The target was a bacterial DUF3168 domain-containing protein.

Target sequence: MATLQQAIDEIQAVVGAVPGIRQAPTVPPEDLSFFPFAVAFVEAGEWIIGPPELMTGLHTVVIELHVARKDLPRDVTAAMRYAKAIPNAILDAHRKAEFTAFQTFERITYEFAALGWNDTATLGFRFRIERLKTQDAIT

Starting minibinder, the first reference: SNLSKAEKELYIKIVLKFIRRAKNTDDKKEKRIRIEGAEMLIEILAENGASPETIRDLLRKIQ

Here is the predicted structure of the unmutated complex.
């Protein structure tokens, strides 16, 4: 899990650098008043057959961008800029070889969604980085 | 401050999606979050020019 957690940390750092997004927390925040913010996590994954000395994984990494309700009437259009800006930042970092913990991914999908944080419903965008490939040494 | 026709149609579609997904999950927490998300969007629609008939129709679908 160290490599997968490192991948999450790297993705959170890239997303947190997108203008307008608050720094992704390293621990769960106690106060959701700091919108917009993004949280990345592994939703699912599989371990696949690969080079015999390696543990090869394909993971779905989710980024949930939580937006403030009070901003939504005028900010649906403005928040749609994140539907491009977040994938663009990830693709740019990947192109520049700034990620060290994973090899590649297949696509990024997005949707506007009802989200949750500490039992509080929020609204925002859910991005899925699909088939994010990790390769770890078998030990 | 009123939403355009296209924006209203988008929000209505999202509300219906949240309701549909809430009805299709067995997880009580996920159901609650989706219903609360739908209610938030319905309130935004009401505050930004959606007709009272539209709002009532959406609220009935939550029932």
């Amino acid at each position: 899990m160290a490599t997968l957690q490192q991948a999450i940390d790297e993705i959170q750092a890239v997303v947190g650098a997108v203008p307008g997004i608050r720094q992704a927390p390293t621990v769960p925040p106690e106060d959701l008043s700091f919108f917009p913010f993004a949280v990345a996590f592994v939703e699912a994954g599989e371990w696949i057959i690969g080079p015999p000395e390696l543990m090869t994984g394909l993971h779905t990494v989710v980024i949930e961008l939580h937006v403030a309700r009070k901003d939504l009437p005028r900010d649906v259009t403005a928040a749609m800029r994140y539907a491009k800006a977040i994938p663009n930042a990830i693709l740019d970092a990947h192109r520049k070889a700034e990620f060290t913990a994973f090899q590649t991914f297949e696509r990024i999908t997005y949707e506007f969604a009802a989200l949750g944080w500490n039992d509080t419903a929020t609204l925002g965008f859910r991005f899925r980085i699909e088939r994010l490939k990790t390769q770890d040494a078998i030990t | 401050s009123n939403l355009s026709k296209a924006e209203k149609e988008l929000y209505i579609k999202i509300v219906l999606k949240f309701i549909r997904r809430a009805k299709n999950t067995d997880d009580k927490k996920e159901k609650r979050i989706r219903i609360e998300g739908a209610e938030m969007l319905i309130e935004i629609l009401a505050e930004n020019g959606a007709s009272p008939e539209t709002i009532r129709d959406l609220l009935r679908k939550i029932q």

All structures and effects on binding described here were computed, and none was measured.

Trial 1 changed the binder by Leu10Trp and Tyr11Phe in helix 1 and Met40Trp in helix 2. The modelled interaction got weaker. Met40 had rested against target Arg69, Ala121, Thr122 and Leu123, and Tyr11 had hydrogen-bonded to the backbone of target Leu72. The variant could not be placed reliably on the target, so no new contacts were available to explain the loss.

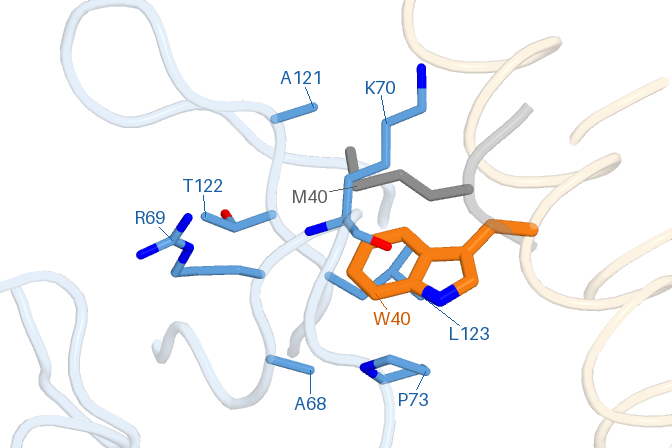
Met40Trp near target Arg69, Ala121 and Leu123, with the old side chain in gray, the new one in orange and target residues in blue. Dashes in these pictures mark polar contacts in a single prediction; some don't hold up in repeat predictions, and the text doesn't count them.

Trial 2 paired Leu10Trp with Ile14Asn, both in helix 1, and far outperformed the reference in silico. Leu10 had only grazed target Val76, whereas the tryptophan packed against both Val76 and Phe112. Asn14 kept the isoleucine's contact with target Phe112, while binder Lys17 lost its salt bridge to target Glu111. The broad indole ring spanning two hydrophobic residues was a plausible source of the gain, though the changes were not separated. Both were carried forward.

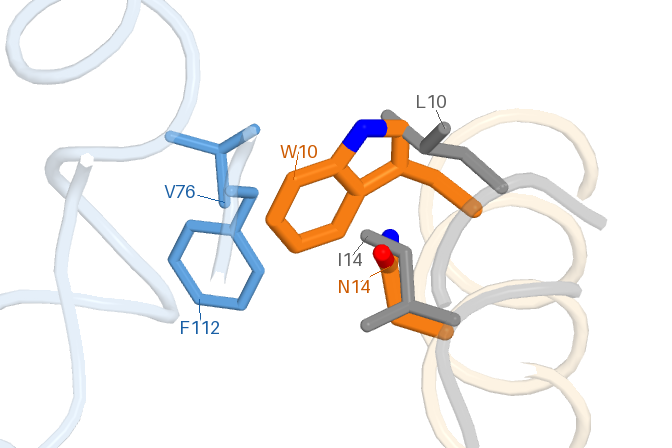
Leu10Trp and Ile14Asn beside target Val76 and Phe112.

Trial 3 made Phe18His in helix 1 and Arg34Gln in helix 2, and the modelled interaction became much weaker. Phe18 had covered Phe112, Ala113, Ala114 and Leu123 on the target's strands, but histidine reached only the alanines. A smaller, more polar ring probably suited this hydrophobic patch poorly. Binder position 34 skimmed target Ala114 with either side chain.

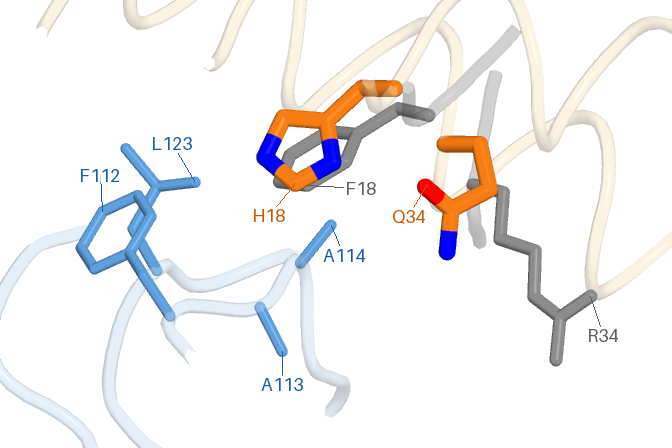
Phe18His and Arg34Gln with target Phe112, Ala113, Ala114 and Leu123.

Trial 4 introduced Glu7Gly and Tyr11Phe in helix 1. This variant outperformed the reference in silico and replaced it. Without its hydroxyl, residue 11 gave up the hydrogen bond to the backbone of target Leu72 and lay against target Arg74. Binder Leu3 also reached Arg74, and Trp10 added target Pro73 and Asp75, although Met40 and Ile44 in helix 2 lost some packing. Removing the side chain at position 7 may have let helix 1 settle closer to this target loop.

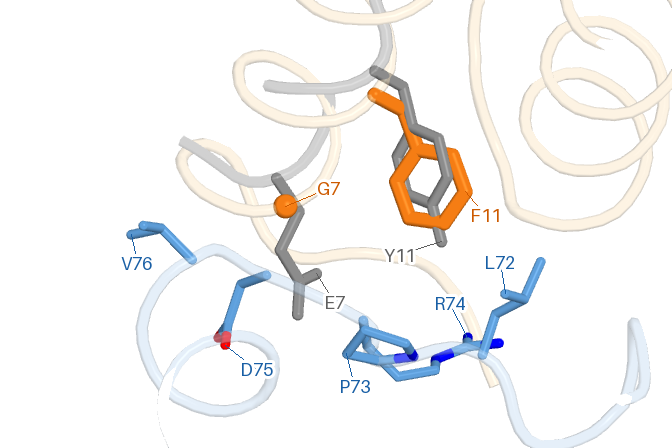
Tyr11Phe and Glu7Gly along target residues Leu72 to Val76.

Trial 5 restored two starting residues through Trp10Leu and Phe11Tyr, and underperformed in silico by a wide margin. Trp10 had contacted target Pro73, Asp75, Val76, Ala79 and Phe112, while leucine merely brushed target Met80. Tyr11 found hydrogen bonds to target Thr77, but the binder moved and its Glu43 lost a salt bridge to target Arg69. The new polar contacts apparently could not make up for the lost ones.

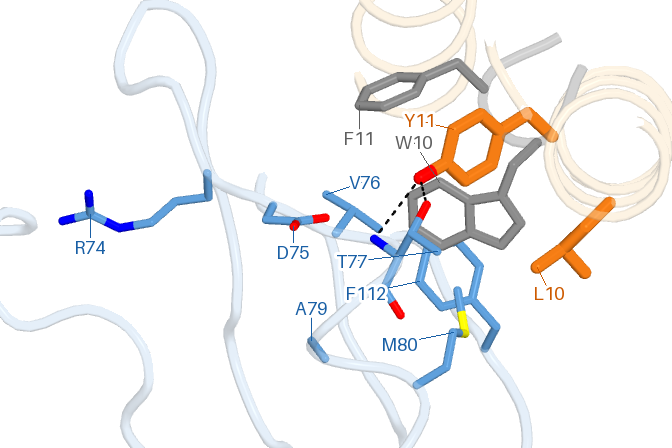
Trp10Leu and Phe11Tyr among target Arg74, Val76, Thr77, Met80 and Phe112.

Trial 6 combined Leu3Val in the N-terminal loop with Arg32Asn in helix 2. The modelled interaction weakened sharply. Leu3 had leaned on target Arg74, and Arg32 had hydrogen-bonded to the backbone of target Asp119. Neither replacement held a lasting contact, perhaps because both were too short. The binder also changed position, pulling its Trp10 away from target Pro73, Asp75 and Val76.

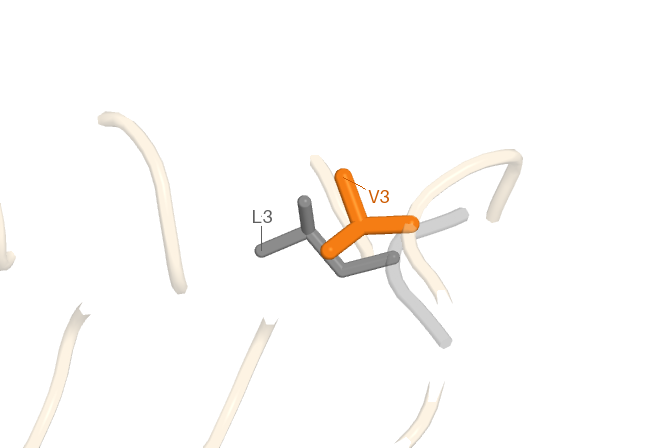
Leu3Val, with the earlier binder overlaid on the new pose and no target residue near enough to draw.

Trial 7, with Leu3Ile and Phe18Val, greatly underperformed the reference in silico. Isoleucine preserved the contact with target Arg74, but valine retained only Ala114 from the target patch that Phe18 had covered. Binder Lys17 also lost its hydrogen bond to the backbone of target Phe112. Valine is hydrophobic but short, which suggested that position 18 needed reach as well as nonpolar character.

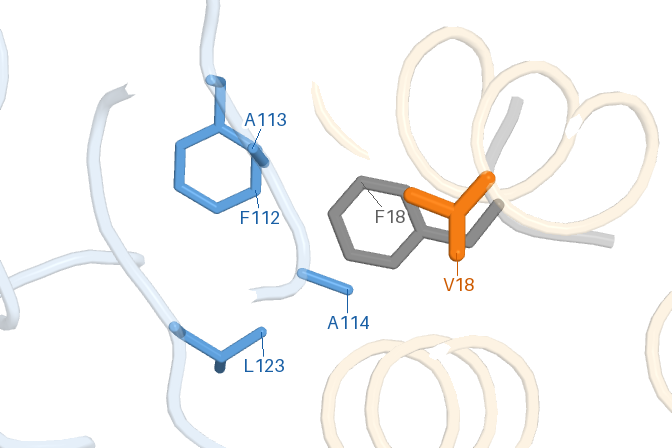
Phe18Val facing target Phe112, Ala113, Ala114 and Leu123.

Trial 8 brought together Phe18Met, Met40Gln and Glu43Phe, and gave a much weaker modelled interaction. The changes removed the ring at position 18, put a polar amide where Met40 had met target Ala121 and Leu123, and took away the charge paired with target Arg69. No dependable structure of the complex emerged, so their separate costs remained unknown.

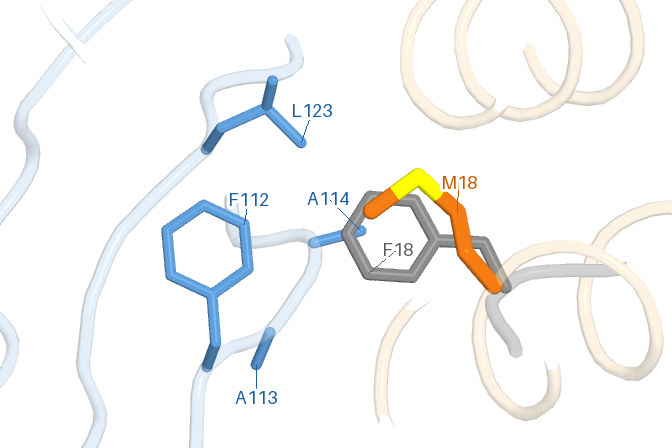
Phe18Met with target Phe112, Ala113, Ala114 and Leu123.

Trial 9 tested Ser1Phe, Phe18Met and Ile44Asp. It underperformed heavily in silico. In the reference, the backbone of Ser1 had hydrogen-bonded to target Arg74, and Ile44 in helix 2 had lain against target Arg69. An aspartate might in principle pair with that arginine, but the variant's placement was too uncertain to show any such contact.

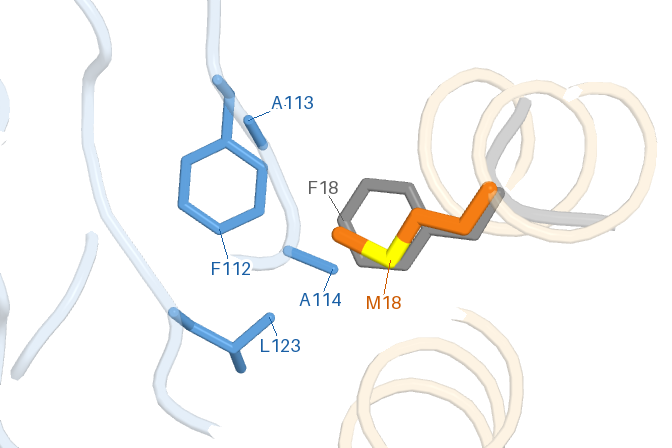
Phe18Met shown against target residues Phe112 to Ala114 and Leu123.

Trial 10 altered helix 2 with Glu43Tyr and Ile44Gln, and the modelled interaction got far weaker. Both original residues had engaged target Arg69, one by charge and the other by packing. Tyr43 found no stable partner, and Gln44 only skirted target Asp71, Leu72 and Pro73. The binder shifted and its Leu3 and Trp10 lost contacts, suggesting that the hold on Arg69 helped position helix 1 too.

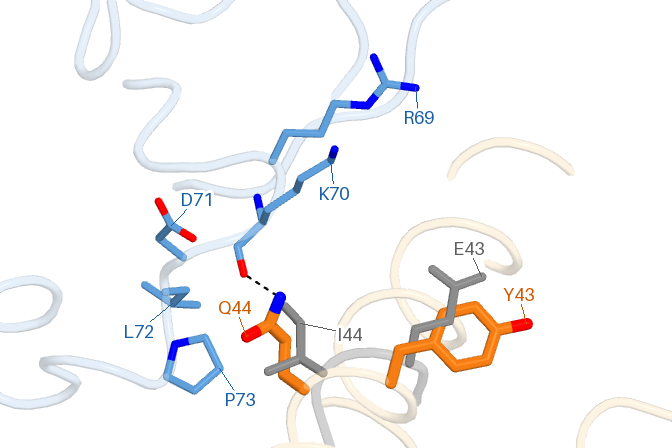
Ile44Gln and Glu43Tyr near target residues Arg69 to Pro73.

Trial 11 placed Trp10Glu and Lys17Arg in helix 1. The result was a much weaker modelled interaction. Trp10 had occupied a largely nonpolar site that included target Asp75, and Lys17 had bonded to the backbone of target Phe112. Glutamate would be expected to cover less surface and repel the aspartate, but without a trustworthy pose this remained conjecture.

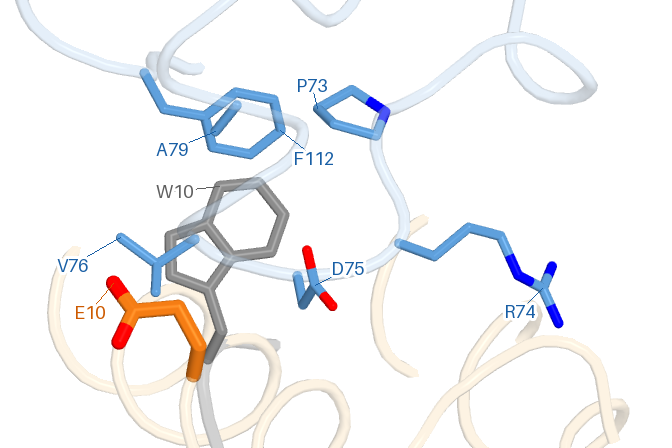
Trp10Glu, overlaid on the earlier design's pose, with target Pro73, Asp75, Val76, Ala79 and Phe112.

Trial 12 carried Phe18Trp and Arg32Asn and fell far short of the reference in silico. Trp18 touched the same target residues as the phenylalanine, whereas Asn32 lost the bond to the backbone of target Asp119. The binder was displaced, and its Leu3 and Trp10 lost contacts with the target loop. Trial 6 had shown a similar pattern with Arg32Asn, which cast suspicion on that change without clearing the bulkier ring.

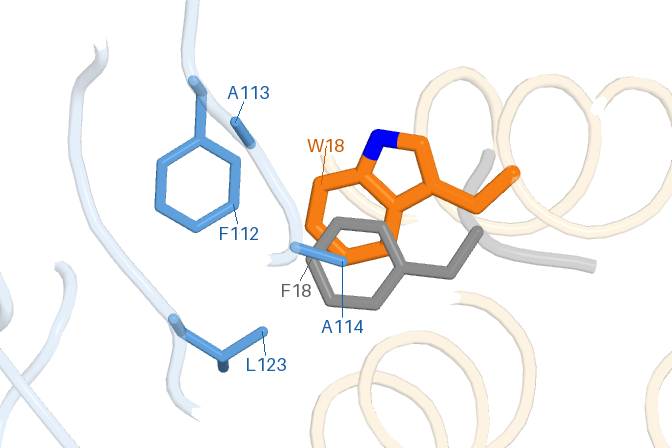
Phe18Trp over target Phe112, Ala113, Ala114 and Leu123.

In trial 13, Gly7Leu and Ile44Gln made the modelled interaction weaker. Leu7 packed against target Thr77 and Met80, and residue 44 traded its contact with target Arg69 for a hydrogen bond to the backbone of target Arg74. Binder Trp10 gained target Met80 but left Pro73 and Asp75. The added packing around the target's helix seemed not to repay what was given up.

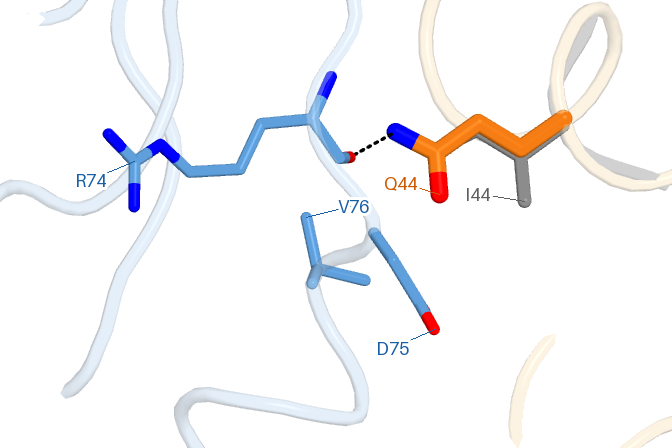
Ile44Gln near target Arg74, Asp75 and Val76, with the earlier binder superimposed on the new pose.

Trial 14 made Arg34Glu, Glu36Lys and Met40Thr, all in helix 2. The modelled interaction got stronger, and the variant became the reference. Thr40 packed against target Arg69 and Leu123, where methionine had met Ala121 and Leu123. Residue 36 stayed on target Ala121, residue 34 remained peripheral, and binder Lys29 lost its salt bridge to target Asp119. A compact threonine may have fitted well beside Arg69, but the contacts did not clearly explain the gain.

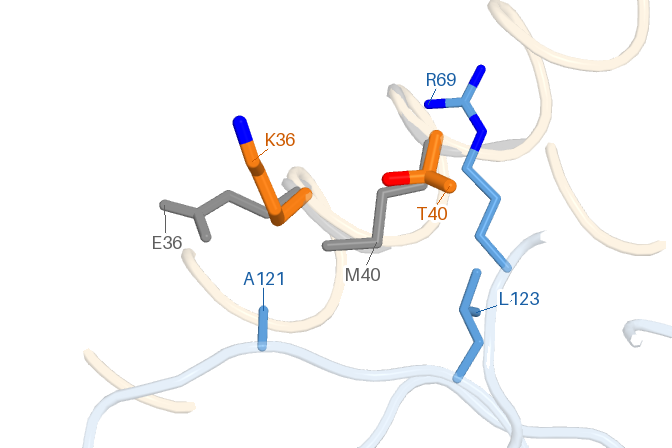
Met40Thr and Glu36Lys with target Arg69, Ala121 and Leu123.

Trial 15 applied Gly7Glu, Lys8Ile and Trp10Phe to helix 1, and underperformed the new reference in silico. Phe10 kept target Phe112 and reached Met80, but no longer covered Pro73, Asp75, Val76 or Ala79. Glu7 hardly met the target, and position 8 made no lasting contact before or after. Binder Leu3 and Phe11 both left target Arg74, possibly because of the smaller ring or the added side chain at position 7.

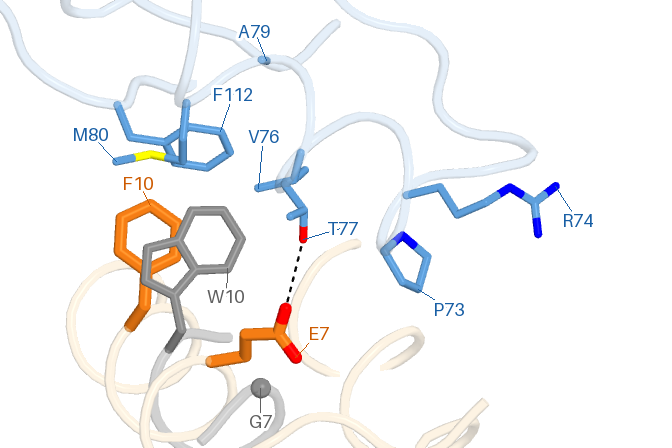
Trp10Phe and Gly7Glu among target Pro73, Arg74, Val76, Thr77, Met80 and Phe112.

Trial 16 consisted of Trp10Tyr, Lys36Ser and Glu43Gln. The modelled interaction weakened. Tyr10 held only target Val76, Ser36 scarcely reached target Ala121, and neutral Gln43 lost the salt bridge to target Arg69. Each change thinned a different part of the interface, so none could be blamed alone.

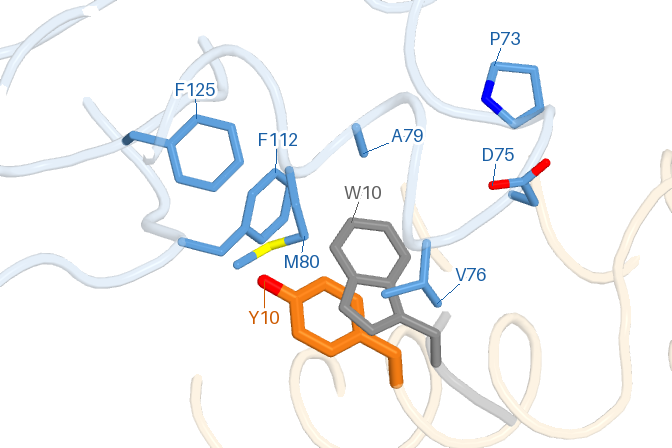
Trp10Tyr surrounded by target Pro73, Asp75, Val76, Ala79 and Phe112.

Trial 17 joined Gly7Asp and Trp10Phe to Asn48Tyr in helix 2, and the reference outperformed it in silico. Phe10 sat against target Val76, Met80 and Phe112, Asp7 made only glancing contact, and Tyr48 gained packing on target Pro73. However, binder Leu3 and Phe11 came off target Arg74, and binder Arg32 lost its bond to target Asp119. As in trial 15, helix 1 appeared to have loosened its hold around Arg74.

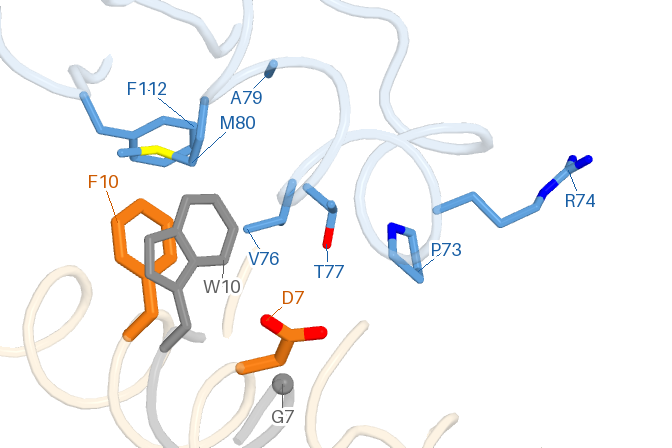
Trp10Phe and Gly7Asp beside target Pro73, Arg74, Val76, Met80 and Phe112.

Trial 18 put Leu41Ile and Glu43Arg into helix 2, and the modelled interaction became far weaker. Residue 41 moved from target Phe112 to Leu123. Arg43 had no steady partner, having brought a positive charge to the position that had paired with target Arg69. Repulsion, the branching of isoleucine or both may have caused the accompanying shift, in which binder Leu3 and Trp10 lost their contacts with the target loop.

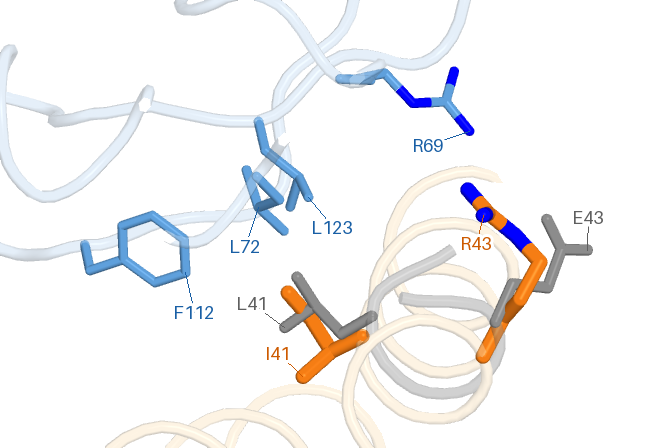
Leu41Ile and Glu43Arg with target Arg69, Leu72, Phe112 and Leu123.

The best design overall came from trial 14 and far outperformed the start in silico, with a confidently predicted interface. It carried Glu7Gly, Leu10Trp, Tyr11Phe, Ile14Asn, Arg34Glu, Glu36Lys and Met40Thr.

Final sequence: SNLSKAGKEWFIKNVLKFIRRAKNTDDKKEKRIEIKGAETLIEILAENGASPETIRDLLRKIQ

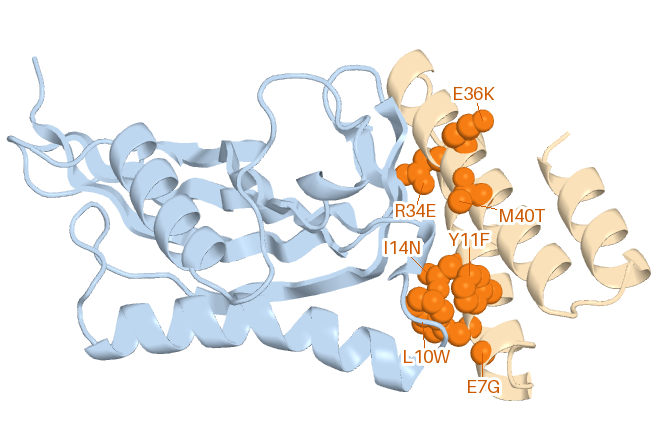
The whole final complex, with the target in pale blue, the binder in pale orange and side chains that differ from the start as orange spheres.

The predictions favored two aromatic anchors on binder helix 1, although no change was ever tested alone. Tryptophan at position 10 spanned target Pro73, Asp75, Val76, Ala79 and Phe112, and phenylalanine at 18 covered the target's strand patch of Phe112, Ala113, Ala114 and Leu123. Glycine at 7 accompanied the packing of binder Leu3 and Phe11 on target Arg74, while binder Lys17 and Arg21 supplied positive charges for target Glu111. On helix 2, the favored arrangement surrounded target Arg69 with acidic Glu43 and Glu47 and with packing from Thr40 and Ile44. The long Arg32 reached the backbone of target Asp119, and hydrophobic Ile33 and Leu41 lay on the target's strands.

The predictions disfavored designs that replaced Trp10 with a smaller or acidic residue, exchanged Phe18 even for another ring, put a side chain back at position 7, shortened Arg32, removed the negative charge at 43 or made position 44 polar.